# Reading a two-helix binder against an Imm51 family immunity protein

The target is an Imm51 family immunity protein from Prevotella, possibly one domain of a longer chain.

Target sequence: MGNIFKAIKKRLSKRQRPSDGNGGLDVVEDSPYYPFSFLTNDRGEYVLALYADVEYKQDVFEDHELPGNGYDWEKLAKEYISRELPEADEQIGFDSEADMFYAYSEDENVLKQFIMGLKETCEDDDKLASLVENIDKEKICYD

The site combines three surfaces. Strands offer greasy and aromatic side chains such as L39, Y51, M100 and Y102. Beside them lies an acidic stretch, D95, E97 and D99. Across the site, a helix presents F5 and I8, next to the basic residues K9, R11 and R15.

The binder is a 63-residue minibinder. Its helix 1 runs across the strands and its helix 2 leans on the target's helix.

Starting design: SRKYILMLIRKIIEAMVVYVDLKRELATLPPDSPEARIVRQDMEITMRYIEFLKRELHKAKNQ

Folding the sequences together gives this model.
């Protein structure tokens, strides 16, 4: 299984901008972005990832009967951008899965500003609850 | 072990990033193109690898 995956990575790199080979995943607790991972992809973009099984701030999502998955984090991140960093709206993209929040940008500084502000907001209980409550309202849509 | 668990998590994140990159590439391709077929095959293999890693992680957490 691992050897086939390595071949897929190699094929992807040939079709896209080469990464530096140390496009490094960082799951260490000393990272300023922990528990988010800050890395690059094979498209030459900067990426923020949060693996949902880490359960960061899971108790707040649970209080709102939300799974706290990658899609929930994406909605929360979009609301944060709308409130606090609207100039970044067109510079940060998202491609999250249920298992993982995924945000990307070609601008390293914009993505760093985004994550540092988001984490500061998440460590403020009142602000975090407000963001999560907004997700809950959107979940009650007629679709 | 904790070291093994952290290694598995790192591999899962890496594989998920590759999966997302493949999905984004697929969105740029004509659906019936040979290139799209290759990307879909790579996505399926990558997801099976991710599922394998998740099963290994579950086992490691329960040891």
């Amino acid at each position: 299984m691992g050897n086939i995956f390595k071949a897929i990575k190699k094929r992807l790199s040939k079709r896209q901008r080469p990464s530096d080979g140390n496009g490094g995943l960082d799951v260490v607790e000393d990272s300023p972005y922990y528990p988010f991972s800050f890395l690059t992809n094979d498209r030459g973009e900067y990426v923020l990832a949060l693996y949902a099984d880490v359960e960061y701030k899971q108790d707040v999502f649970e209080d709102h009967e939300l799974p706290g998955n990658g899609y929930d984090w994406e909605k929360l991140a979009k609301e944060y951008i709308s409130r606090e960093l609207p100039e970044a709206d067109e510079q940060i993209g998202f491609d999250s899965e249920a298992d993982m929040f995924y945000a990307y940008s070609e601008d390293e500084n914009v993505l760093k500003q985004f994550i540092m502000g988001l984490k500061e907001t998440c460590e403020d209980d009142d602000k975090l609850a407000s963001l999560v409550e907004n997700i809950d309202k959107e979940k009650i849509c007629y679709d | 072990s904790r070291k093994y668990i952290l290694m598995l998590i790192r591999k899962i994140i890496e594989a998920m990033v590759v999966y997302v990159d493949l999905k984004r590439e697929l969105a740029t391709l004509p659906p019936d193109s040979p290139e799209a077929r290759i990307v879909r095959q790579d996505m399926e293999i990558t997801m099976r690898y991710i599922e394998f890693l998740k099963r290994e992680l579950h086992k490691a957490k329960n040891q």

Every structure and every effect on binding here is computed from models, not measured, and whether any of these designs really binds is unknown. Each variant is built on the running best, which it replaces only if it ranks better.

## The middle of helix 1 and its neighbors

Problem: I13 sits mid-helix 1. What happens with the single substitution I13Y?

Solution: The variant ranks worse, so I13 stays. The old side chain packs on target L25 and Y51. Y13 touches more: V27, S37, A49, L50, Y51 and M100, with hydrogen bonds to the backbone of P35 and Y51. The contacts therefore don't explain the result; the larger, more polar side chain may simply carry a cost they don't show.

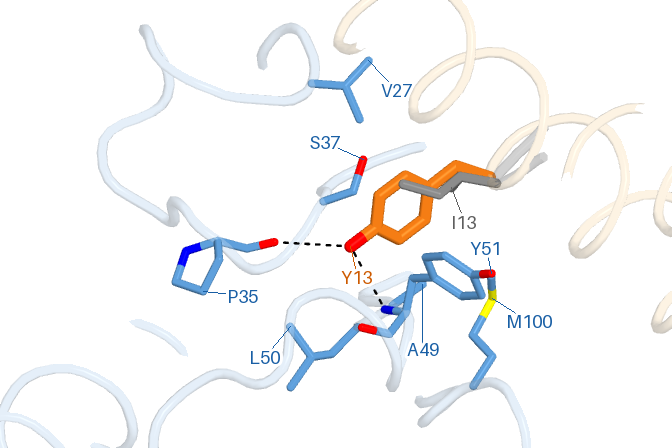
Close-up of I13Y, with the old side chain gray, the new one orange and target residues including L25's neighbor V27, Y51 and M100 in blue. These views use one predicted model apiece and draw its polar contacts as dashes; some don't hold up in repeat predictions, and the text doesn't count them.

Problem: What does E25K+V39F+I45L+F52L do, with one substitution on helix 1 and three on helix 2?

Solution: It ranks about the same and is not adopted. E25 forms a salt bridge with target R15; K25 gives that up and instead packs on L12 and hydrogen-bonds to its backbone. L45 still packs on I4 and I8, and L52 on M1, while position 39 makes only slight contact either way. Perhaps the new contacts at L12 offset the lost charge pairing, but the four changes can't be separated.

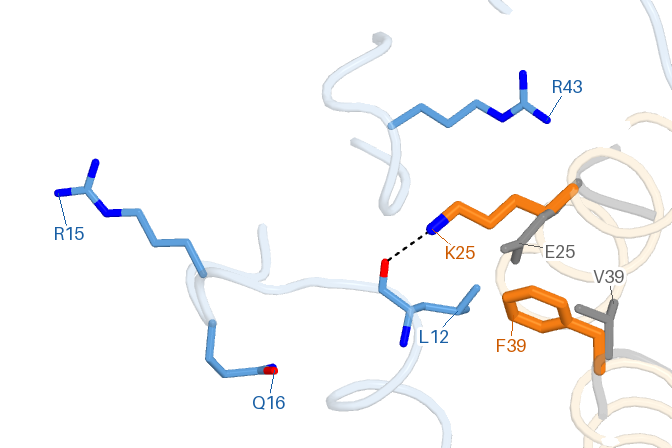
Close-up of E25K and V39F, with target residues L12, R15, Q16 and R43.

Problem: How does E14H+D21I+I38V+Y49R fare, with two substitutions on each helix?

Solution: This variant is predicted to weaken binding, and the running best holds. E14 loses its salt bridge with target K9, and H14 hydrogen-bonds to N22 instead. D21 packs on N41 and hydrogen-bonds to Y102, though it lies near the like-charged D42; I21 packs on L12. R49 keeps M1 and F5, and V38 adds little. A greasy side chain can't replace D21's polar contacts, which may matter here, but no single change can be blamed.

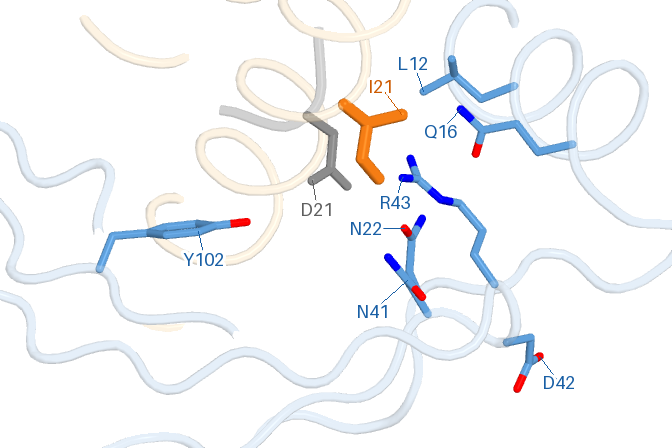
Close-up of D21I, with target residues including L12, N41, D42 and Y102.

## The acidic edge beside Y102

Problem: V20 lies further along helix 1. What does V20I, one extra carbon, change?

Solution: V20I ranks better and joins the running best. V20 packs on target D95 and Y102; I20 packs on E97 and Y102, and neighboring I13 now reaches M100. As the only substitution, it earns the credit. The likely reason is that the larger greasy side chain fills more space beside Y102.

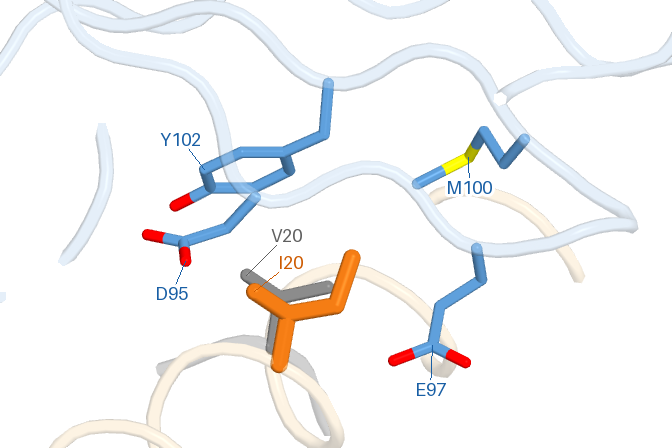
Close-up of V20I, with target residues D95, E97, M100 and Y102.

Problem: What if the charge at position 23 goes, through K23T?

Solution: Binding is predicted to weaken, so K23 remains. K23 forms a salt bridge with target E97, while T23 has no lasting contact. The binder's R24 also loses its salt bridge with D95. Losing a positive charge opposite an acidic patch is a plausible cause.

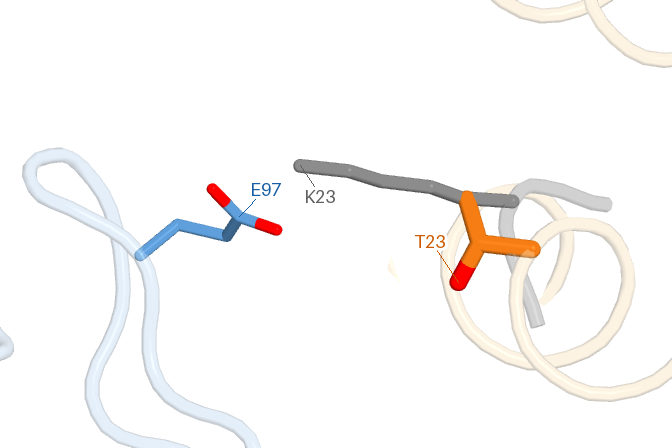
Close-up of K23T, with target residue E97.

## The basic patch and the helix beside it

Problem: How does D42Y+Y49H+K61E, all on helix 2, compare?

Solution: It ranks about the same, and the running best is unchanged. D42 forms salt bridges with target R11 and R15 and packs on I8; Y42 packs on I8 and L12. H49 loses most of Y49's contact with M1, G2 and F5, and E61 loses the salt bridge with D53. The binder also shifts, and E25 now pairs with R11 rather than R15. That new pairing may make up for part of what is lost.

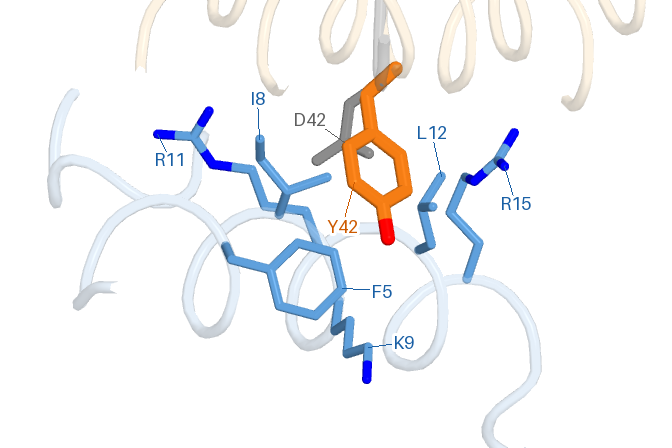
Close-up of D42Y, with target residues including I8, R11, L12 and R15.

Problem: What follows from I13G+E14L+E25S, three substitutions on helix 1?

Solution: The variant ranks far worse and is dropped. I13 packs on target L25, Y51 and M100, but G13 has almost nothing to offer them. L14 trades the salt bridge with K9 for packing on Q16, and S25 loses the one with R15. The binder shifts as well, and A15 and V18 both leave F5. Losing greasy bulk and two charge pairs together probably explains the drop, though not how much each contributes.

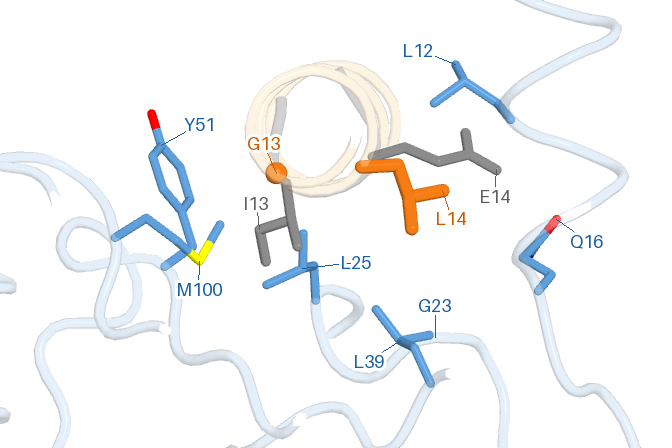
Close-up of I13G and E14L, with target residues including Q16, L25, Y51 and M100.

Problem: What does E14A+V18K+R48I do across the two helices?

Solution: Predicted binding is about the same, so nothing is carried forward. A14 gives up the salt bridge with target K9. V18 packs on F5 and K9, whereas K18 packs on L12 and R15 and pairs with D42, despite lying near the like-charged R15. Position 48 contributes little before or after. K18's new salt bridge may balance some of the losses.

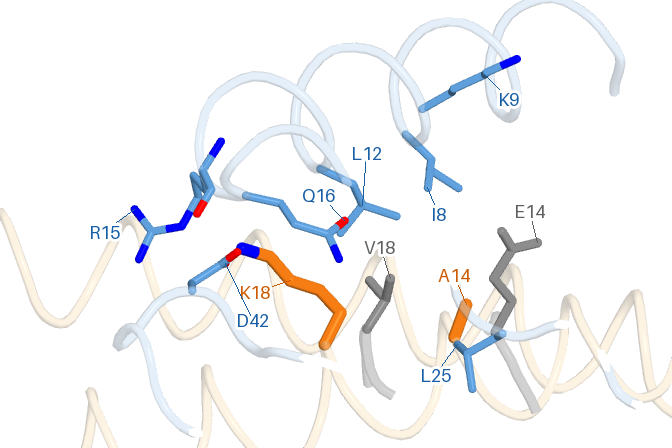
Close-up of V18K and E14A, with target residues including K9, L12, R15 and D42.

Problem: And E14R+I20V+R24Y+D42R, which undoes the earlier change at position 20 and alters three charged positions?

Solution: It ranks far worse, and the running best stands. The model can't place this variant reliably, so there are no new contacts to read. In the running best, E14 pairs with target K9 and D42 with R11 and R15. Turning both acids into arginines sets like charges against each other, a possible cause, but the four substitutions remain entangled.

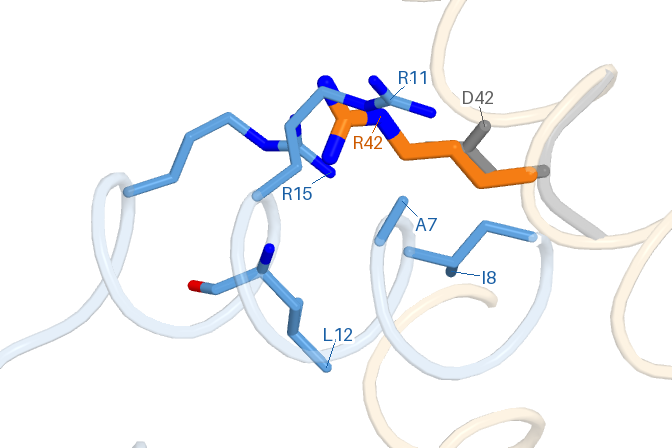
D42R, with the variant laid onto the earlier design's pose, near target residues including I8, R11, L12 and R15.

## From the acidic edge to the strands

Problem: What does R24Y do on its own, on helix 1?

Solution: R24Y ranks better and is carried forward. R24 forms salt bridges with target E45 and D95 but crowds the like-charged R43. Y24 still packs on R43 and hydrogen-bonds to D95. Removing the clash of charge while keeping a polar link to D95 may be what helps. Since this change alone is favorable, the previous variant's poor result probably lies with its other substitutions.

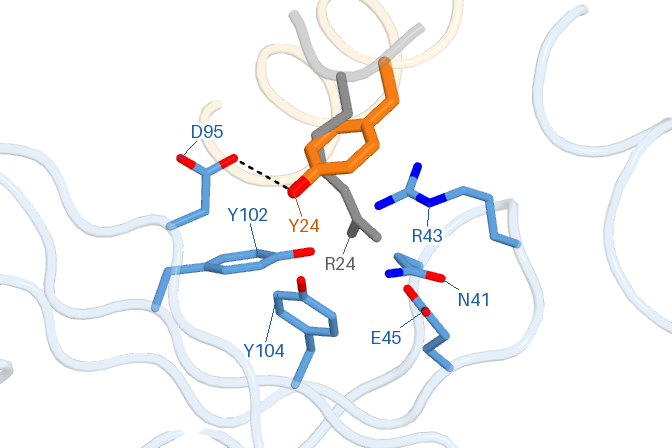
Close-up of R24Y, with target residues including R43, E45, D95 and Y104.

Problem: What comes of K11E+M16F+V17A+K61R, three substitutions on helix 1 and one on helix 2?

Solution: The variant is predicted to strengthen binding, and all four substitutions enter the running best. M16 packs on target Y51, D99 and M100; F16 packs on E97, M100 and Y102. A17 touches L39 only lightly, E11 scarcely meets the target, and R61 keeps the salt bridge with D53. The binder shifts, and E14 now pairs with R17. An aromatic ring suits the greasy M100 and Y102, but the gain belongs to the group.

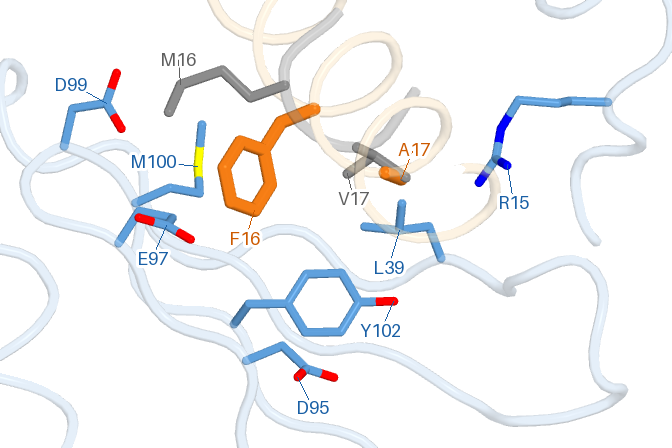
Close-up of M16F and V17A, with target residues including L39, E97, M100 and Y102.

Problem: T46 is a small residue on helix 2. What does T46W bring?

Solution: It ranks worse, and T46 stays. T46 packs on target I8, while W46 spreads over I8, R11 and L12. In exchange, the binder's V18 loses I8 and L12. The big ring may be taking space that V18 uses.

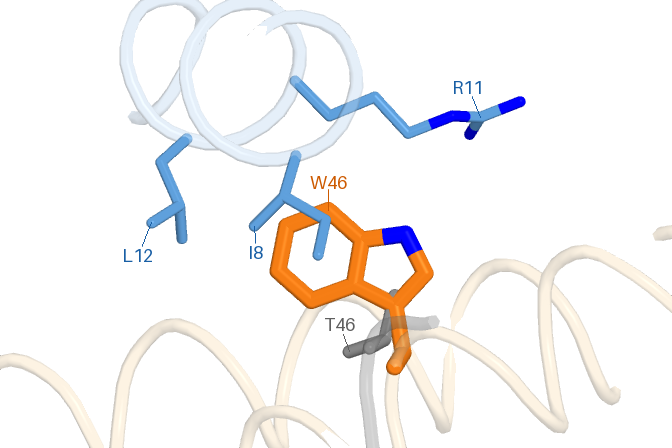
Close-up of T46W, with target residues I8, R11 and L12.

Problem: How does I13V+K23R+I50M compare?

Solution: It ranks better, and all three substitutions are kept. V13 packs only on target M100, where I13 also reaches S37, L39 and Y51. K23 has only a loose hold on E97, but R23 forms salt bridges with both D95 and E97. M50 comes slightly nearer D99. The stronger charge pairing at R23 is a reasonable explanation, though the variant doesn't isolate it.

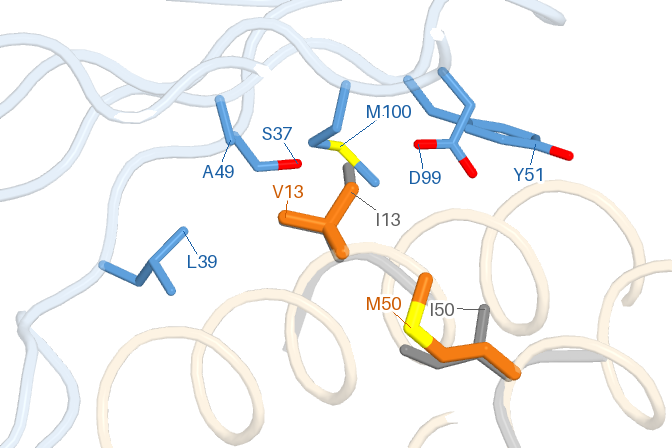
Close-up of I13V and I50M, with target residues including L39, Y51, D99 and M100.

## The ends of the interface and its helix 2 side

Problem: Does a shorter acid serve at position 14, through E14D?

Solution: E14D ranks about the same, so E14 stays. Both acids form a salt bridge with target R17. The retained charge probably explains why so little changes.

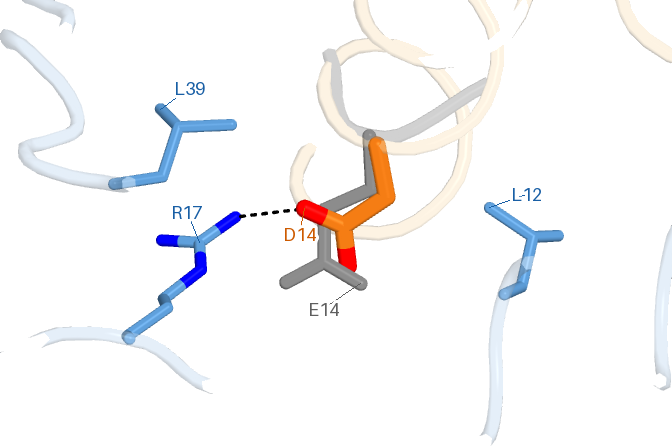
Close-up of E14D, with target residues L12, R17 and L39.

Problem: What does A15V+A17K+D21Y+I45F do, with three substitutions on helix 1 and one on helix 2?

Solution: This one ranks far worse and is rejected. D21 has salt bridges with target R15 and R43 and a hydrogen bond to the backbone of D42; Y21 packs on L12, G24, L25 and L39 instead. K17 packs on G24, L25 and L39, V15 on F5, and F45 on I4. The binder settles in a different pose, so single contacts are hard to compare. Losing D21's negative charge may contribute.

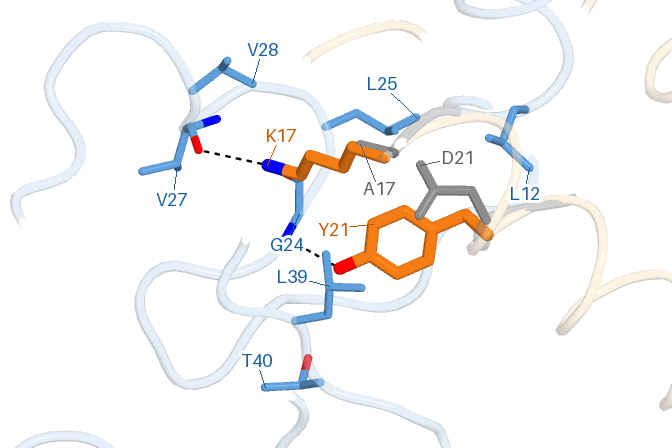
D21Y and A17K, with the old binder laid onto the new pose, near target residues including L12, G24, L25 and L39.

Problem: L57 is on helix 2. What does the polar L57Q change?

Solution: Almost nothing: predicted binding is about the same, and L57 is retained. Either side chain only grazes target Y51 and D53, which probably explains the small effect.

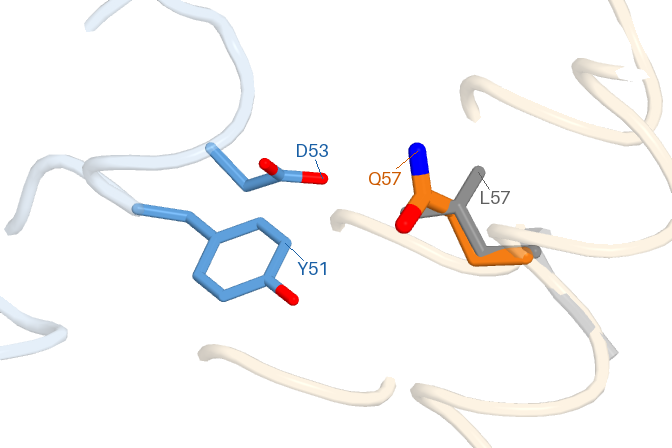
Close-up of L57Q, with target residues Y51 and D53.

Problem: Y49 is also on helix 2. What happens when Y49A trims it?

Solution: It ranks about the same, and Y49 stays. Y49 packs on target F5, I8 and K9; A49 packs on I4 and F5. The binder's L53 also picks up F5, which may cover part of the loss.

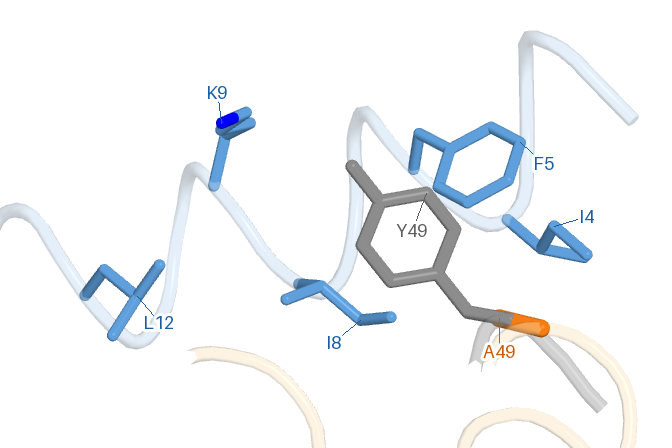
Close-up of Y49A, with target residues I4, F5, I8, K9 and L12.

The overall best is therefore the running best that includes V20I, R24Y, K11E+M16F+V17A+K61R and I13V+K23R+I50M. It ranks far better than the starting design, and its modelled interface is confident.

Final design: SRKYILMLIREIVEAFAVYIDLRYELATLPPDSPEARIVRQDMEITMRYMEFLKRELHKARNQ

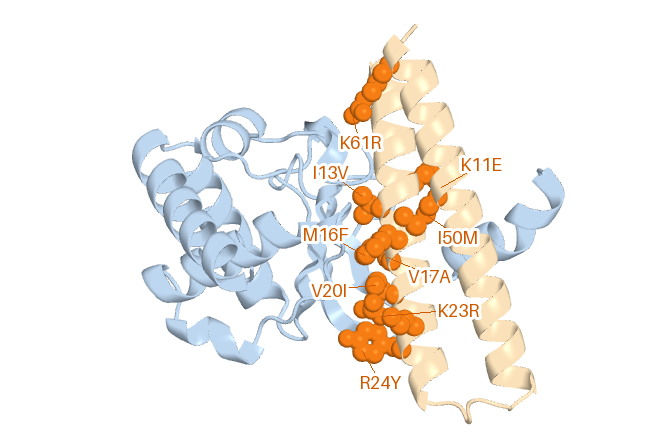
The whole final complex, target pale blue and binder pale orange, with side chains that differ from the start as orange spheres.

## What this target wants from a binder

The predictions favor a helix 1 that carries most of the interface. Position 20 wants a greasy side chain, with isoleucine better than valine beside target Y102. Position 24 favors tyrosine, which meets R43 without adding like charge and still reaches D95. Position 23 wants a positive charge facing D95 and E97: losing it ranks worse, while arginine appears in a variant that ranks better.

Other lessons are less certain. Position 13 seems to suit a mid-sized greasy residue, since tyrosine ranks worse and glycine belongs to a far worse group, while valine belongs to a better one. F16 also arrives in a favorable group, facing M100 and Y102. D21 looks worth keeping near R15 and R43, as both variants that replace it with something greasy or aromatic rank worse, though always alongside other changes.

On helix 2, position 46 favors a small side chain over tryptophan, while positions 49 and 57 tolerate change. Position 14 accepts either acid, and even alanine within a neutral group. What the predictions advise against is oversized side chains at 13 and 46, loss of positive charge at 23 and, more tentatively, swapping acids for arginines opposite the target's basic patch.